# Notebook: an antibody Fv against a Cupin 2 conserved barrel domain-containing protein

The target is a Cupin 2 conserved barrel domain-containing protein from a Candidate Phyla bacterium.

Target sequence: MPYKLTKNTDVPKADKFGISLAVYSDIGDCGFVIVETQTGHNQEFYDVASTYHYIVLEGNGSFFLDDEEVPVEKGDHVSILPNTRIYYQGKMKLVLITNPAWKAENEVETKPTVW

Starting binder, heavy and light variable domains: VH: EVQLVQSGPELKKPGASVKVSCKASGYDFTRGVMNWVRQAPGQGLEWMGWIDTEDGEPTYADDFKGRFVFSLDTSVSTAYLQISSLKAEDTAVYYCERYGSNGNWGQGTLVTVSS VL: DIQVTQSPSSLSASVGDRVTITCITSTDTLGMLNWYQQKPGKVPKLLISGVSFLKPGVPSRFSGSGSGTDFTLTISSLQPEDVATYYCLQLSRSGWTFGQGTKVEIK

Every structure and every outcome below is computed by a prediction model, not measured, and real binding may differ.

## Round 1: H:D28N

H:D28N is worth a look, because it is predicted to leave binding to the target about where it was. H: marks the binder's heavy chain and L: its light chain, each numbered sequentially. H:D28 sits in CDR-H1, at the rim of the interface, where it only just reaches the target's Y46. Asparagine keeps nearly the same size, drops the negative charge and sits equally loosely by Y46. With so little contact, the charge probably has little to act on. The starting design stays as the reference.

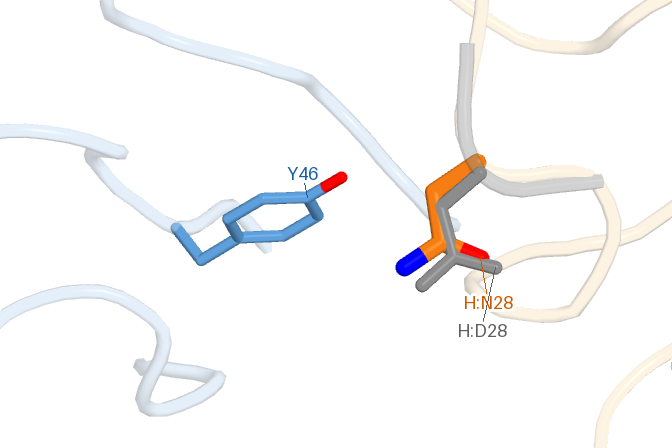
H:D28N beside the target's Y46, with the old side chain in gray, the new one in orange and the target in blue. Each close-up shows one of several predicted models, with close polar atoms joined by dashes; only those that persist from model to model count as bonds in the text.

## Round 2: L:G50L

If L:G50L were made, binding of this binder to the target would probably be badly compromised. L:G50 is in CDR-L2, where it lies close to the target's D15, K16 and F17 without pressing on them. With leucine there, the model no longer settles on a reliable placement, so the new contacts can't be read. A likely reason is bulk: glycine has no side chain, and leucine may not fit in so tight a space. The reference is unchanged.

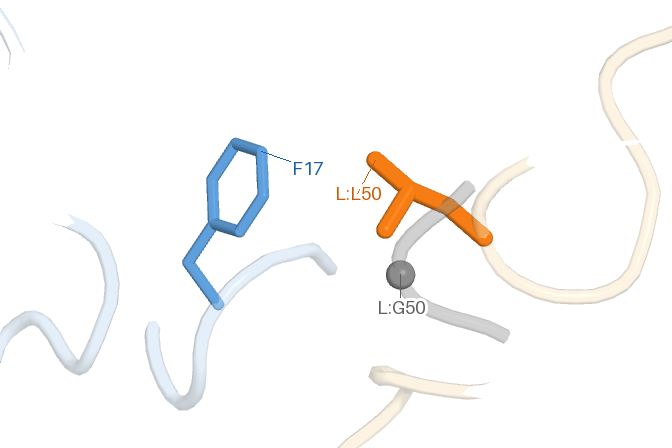
L:G50L beside the target's F17.

## Round 3: H:S101A with L:S49G

Introducing H:S101A and L:S49G together into the binder is predicted to leave its affinity for the target about the same. In CDR-H3, H:S101 hydrogen-bonds to the target's E109 through both its backbone and its side chain; alanine is merely near E109. L:S49, a framework residue next to CDR-L2, lies near the target's F17, and glycine there lies near K16 and F17. The lost hydrogen bonds carry no visible penalty, but the pair can't show whether one edit offsets the other. The reference stands.

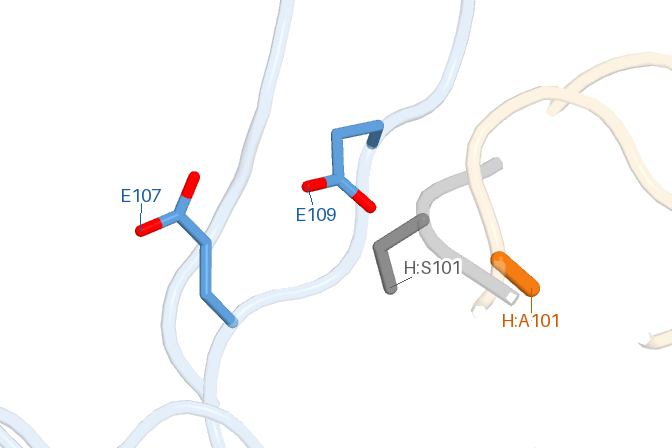
H:S101A beside the target's E107 and E109.

## Round 4: L:L30Q

As for L:L30Q, the binder ends up binding better, by prediction. L:L30 is in CDR-L1, with a backbone hydrogen bond to the target's N42 and side-chain packing on V114. Glutamine keeps both. The one listed gain is next door, where L:M32 now packs on V114 too. That may help, but the contacts explain the improvement only thinly. L:L30Q is carried forward, and the design that holds it is the new reference.

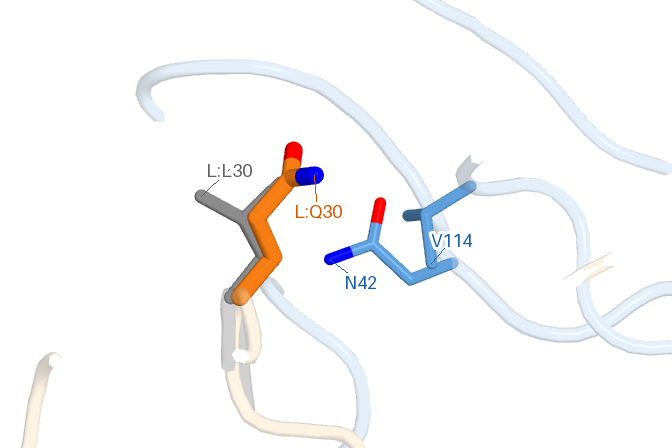
L:L30Q beside the target's N42 and V114.

## Round 5: L:R93Y

L:R93Y is worth a look, because it is predicted to impair binding to the target. In the reference, L:R93 in CDR-L3 packs on the target's K111 and W115, uses its side chain to hydrogen-bond the backbone of P112, and pairs backbone to backbone with V114. Tyrosine keeps the V114 pairing and the W115 contact but loses the rest. Around it, H:R31 gains a salt bridge with D66 and H:V33 a backbone pairing with T110, while H:D52 loses its salt bridge with K111, L:L91 its packing on P112 and L:S92 its packing on W115. The losses probably outweigh the gains. The edit is dropped.

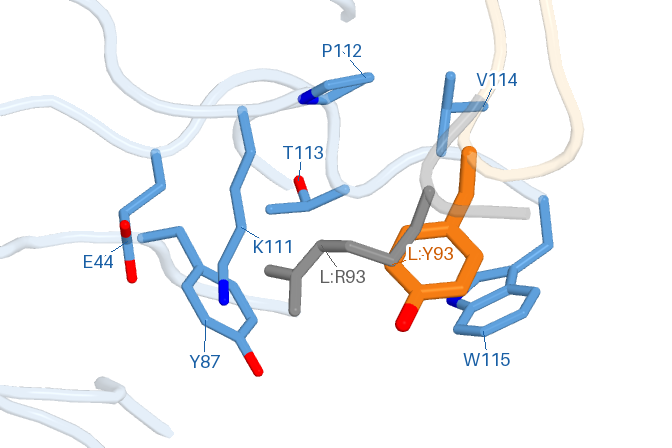
L:R93Y among the target's K111, P112, V114 and W115.

## Round 6: H:D28H

If H:D28H were made, binding of this binder to the target would probably be compromised. This is the CDR-H1 rim position from round 1, and histidine, like aspartate, only just reaches the target's Y46. Elsewhere H:R31 gains a salt bridge with D66, and L:M32 trades its packing on V114 for packing on Q43. None of this accounts for the weaker prediction. Losing the negative charge is not enough to explain it either, since asparagine loses that too. The reference stays.

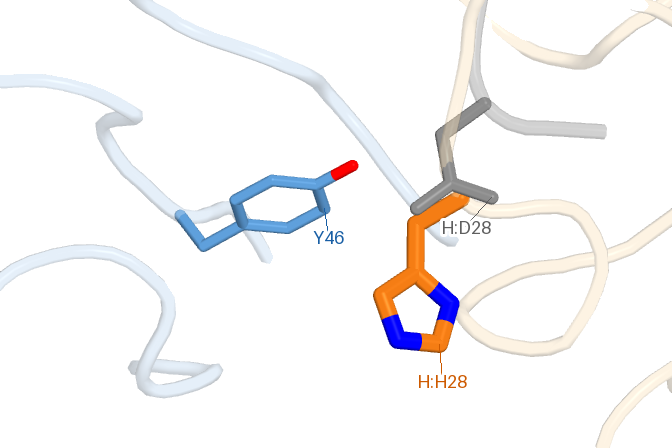
H:D28H beside the target's Y46.

## Round 7: L:K55E with L:R93P

Introducing L:K55E and L:R93P together into the binder is predicted to increase its affinity for the target. L:K55, in CDR-L2, has no steady contact with the target, and neither does its glutamate replacement. At L:93, proline gives up arginine's contacts with K111 and P112 and its backbone pairing with V114, and packs on V114 and W115 instead. The whole binder also shifts: H:R31 gains a salt bridge with D66, L:M32 packs on Q43 and L:S49 on F17, while H:Y99 loses its packing on T110, K111 and P112. The shift may matter more than either side chain, and the two edits can't be credited separately. Both are carried forward into the new reference.

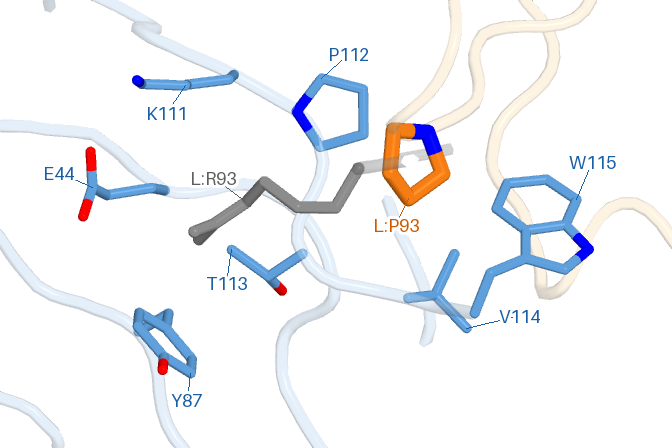
L:R93P among the target's K111, P112, V114 and W115.

## Round 8: L:G31L

As for L:G31L, the binder ends up binding much worse, by prediction. L:G31 is in CDR-L1, close to the target's F17 and G18. Leucine packs on G18, but L:G50 loses its backbone pairing with F17. The added bulk probably pushes the light chain off its preferred seat. The edit is dropped.

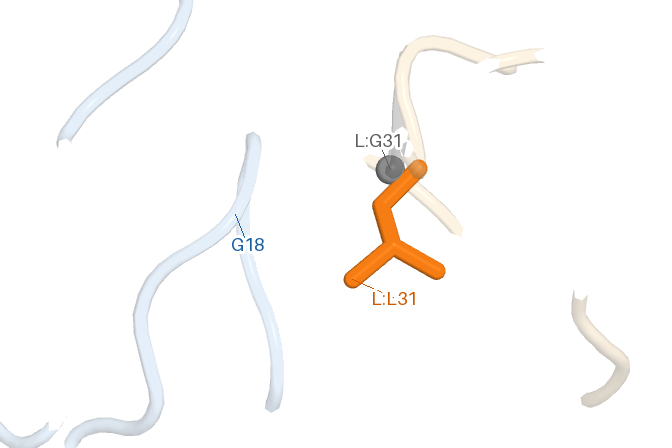
L:G31L beside the target's G18.

## Round 9: H:G100S with L:L91G

H:G100S and L:L91G are worth a look as a pair, because together they are predicted to impair binding to the target. H:G100, in CDR-H3, lies near the target's E107 and E109; serine has no steady contact. L:L91, in CDR-L3, lies near Q43, P112 and W115, and glycine stays near W115 alone. H:Y99 regains packing on K111 and P112, while L:S49 loses F17. Removing leucine's greasy side chain may be the cost, but the pair doesn't isolate it. The reference holds.

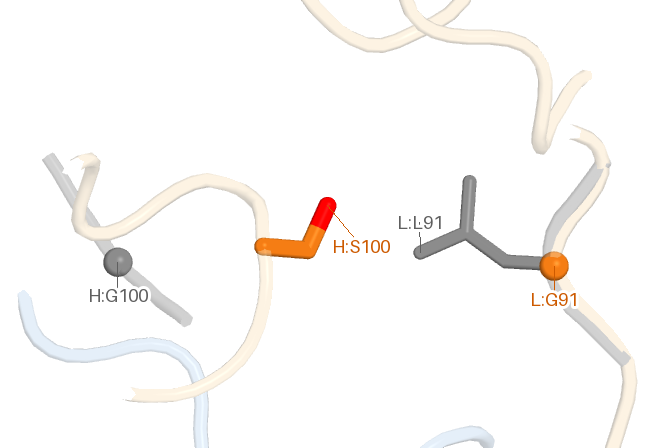
H:G100S and L:L91G, with the old binder laid onto the new pose and no target residue close enough to be drawn.

## Round 10: H:S101K with L:S49M

If H:S101K and L:S49M were made together, binding of this binder to the target would probably be badly compromised. In the reference, H:S101 packs on the target's A104, hydrogen-bonds that residue's backbone through its side chain, and makes a backbone hydrogen bond to E109. Lysine keeps the E109 bond and adds a salt bridge with E109, but brings its positive charge close to K16. L:S49 packs on F17; methionine packs on F17 and E109. Meanwhile L:Q30 gains a backbone pairing with G18, L:G50 loses its pairing with F17, and L:F53 loses both its pairing with D15 and its packing on L21. Two larger side chains probably disturb CDR-L2, though neither can be blamed alone. Both are dropped.

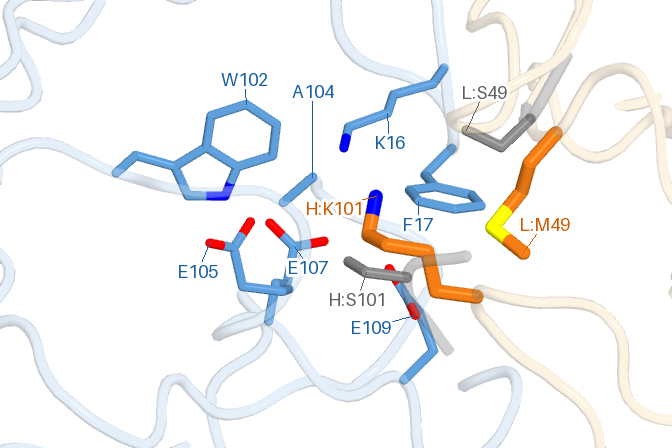
H:S101K and L:S49M among the target's K16, F17, A104 and E109.

## Round 11: H:Y99D

Introducing H:Y99D into the binder is predicted to decrease its affinity for the target. H:Y99, in CDR-H3, packs on the target's Q43 and E109. Aspartate packs on E109 and T110. H:S101 gains packing on F17 and E109 but loses its backbone hydrogen bond to E109; H:N102 gains a side-chain bond to E109's backbone, and L:F53 loses L21. A likely reason is charge, since the edit sets an acid against the acidic E109. The reference is unchanged.

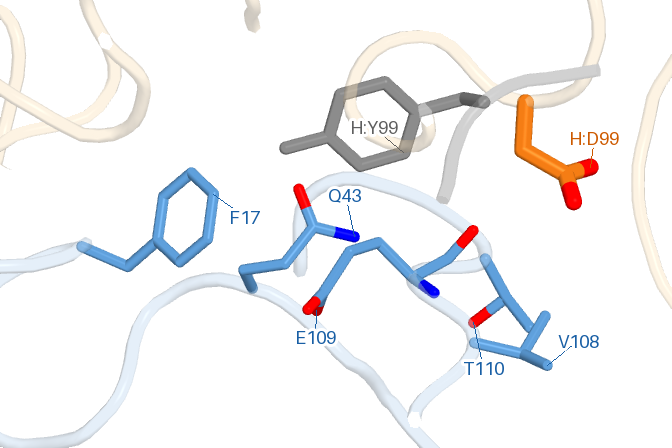
H:Y99D among the target's Q43, E109 and T110.

## Round 12: L:Q30M

As for L:Q30M, the binder ends up binding about as well as before, by prediction. Methionine keeps the backbone hydrogen bond to the target's N42 and adds packing on T39 and W115. H:Y99 also regains T110, K111 and P112. Why these extra contacts bring no predicted gain isn't clear from the structure. L:Q30 stays in the reference.

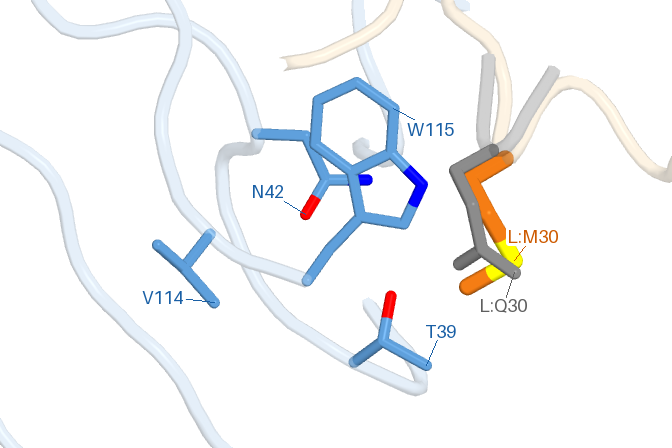
L:Q30M among the target's T39, N42, V114 and W115.

## Round 13: L:P93M

L:P93M is worth a look, because it is predicted to impair binding to the target. L:P93 packs on the target's V114 and W115. Methionine touches more, packing on every residue from K111 to W115 and pairing with V114's backbone, and H:Y99 regains T110, K111 and P112. Yet H:D52 loses its salt bridge with K111, L:M32 its packing on Q43 and L:G50 its pairing with F17. Those losses may cost more than the new contacts return. Proline stays.

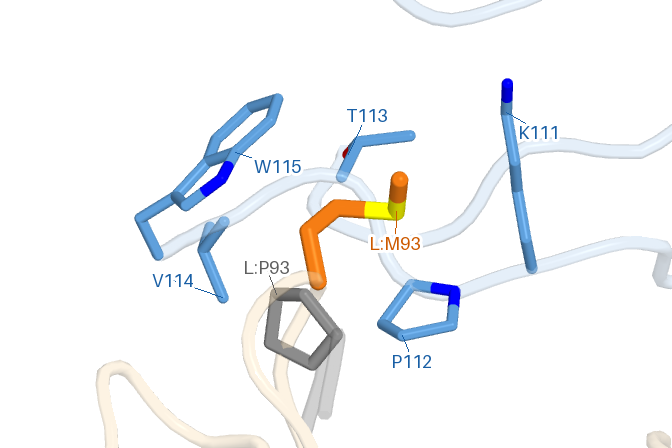
L:P93M among the target's K111, P112, T113, V114 and W115.

## Round 14: H:V33L

If H:V33L were made, binding of this binder to the target would probably be improved. H:V33, in CDR-H1, just reaches the target's T110. Leucine, slightly longer and just as greasy, packs on K111, and H:Y99 packs again on T110, K111 and P112. Two salt bridges go, H:R31 with D66 and H:D52 with K111. The fuller packing probably makes up for them. H:V33L is carried forward into the new reference.

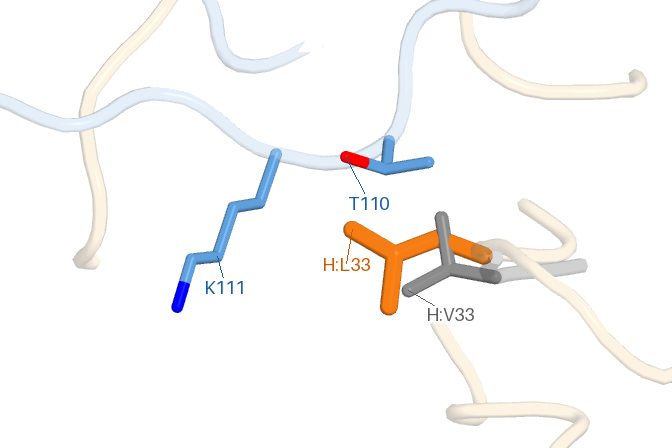
H:V33L beside the target's T110 and K111.

## Round 15: H:S101D

Introducing H:S101D into the binder is predicted to decrease its affinity for the target sharply. H:S101 again bonds E109 through both backbone and side chain. Aspartate keeps the backbone bond, packs on F17 and E109 and gains a salt bridge with K16, but its negative charge sits close to E107 and E109. L:Q30 loses its bond to W115's backbone, L:M32 its packing on Q43 and L:P93 its packing on W115. Repulsion between like charges is the likely reason. Serine stays.

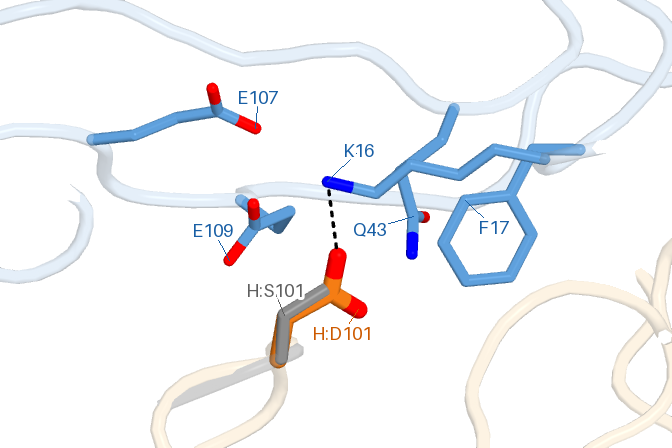
H:S101D among the target's K16, F17, E107 and E109.

## The final design

The last reference is the overall best, predicted to bind far better than the start. It carries H:V33L, L:L30Q, L:K55E and L:R93P.

Final binder, heavy and light variable domains: VH: EVQLVQSGPELKKPGASVKVSCKASGYDFTRGLMNWVRQAPGQGLEWMGWIDTEDGEPTYADDFKGRFVFSLDTSVSTAYLQISSLKAEDTAVYYCERYGSNGNWGQGTLVTVSS VL: DIQVTQSPSSLSASVGDRVTITCITSTDTQGMLNWYQQKPGKVPKLLISGVSFLEPGVPSRFSGSGSGTDFTLTISSLQPEDVATYYCLQLSPSGWTFGQGTKVEIK

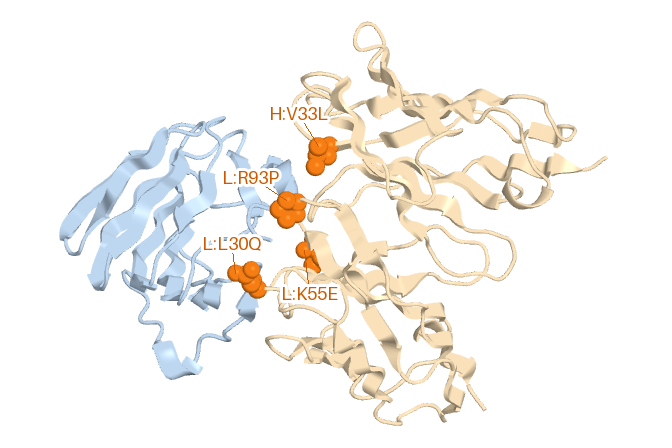
The whole final complex, with the target in pale blue, the binder in pale orange and the side chains that differ from the start as orange spheres.

## What this target wants from a binder

The predictions favor a binder that lies along the target's strand from E107 to W115 and also holds the stretch from D15 to F17. On the heavy chain, H:Y99 calls for a broad aromatic that can pack from E109 to P112 and bond Q43; an acid does worse. H:33 favors leucine over valine. H:101 favors a small, uncharged residue: aspartate is much worse, lysine looks bad too, though tested alongside L:S49M, and alanine seems tolerated, though tested with L:S49G.

On the light chain, L:93 favors proline over methionine against V114 and W115, while proline's gain over arginine came together with L:K55E. L:G31 and L:G50 should stay glycine, as leucine at either is heavily penalized. L:30 takes glutamine or methionine about equally well, so polarity there doesn't look essential.

What to avoid is added negative charge near E107 and E109, and bulk where the light chain runs close to F17 and G18. New contacts alone are a poor guide, since several edits gain them and are still predicted to bind no better.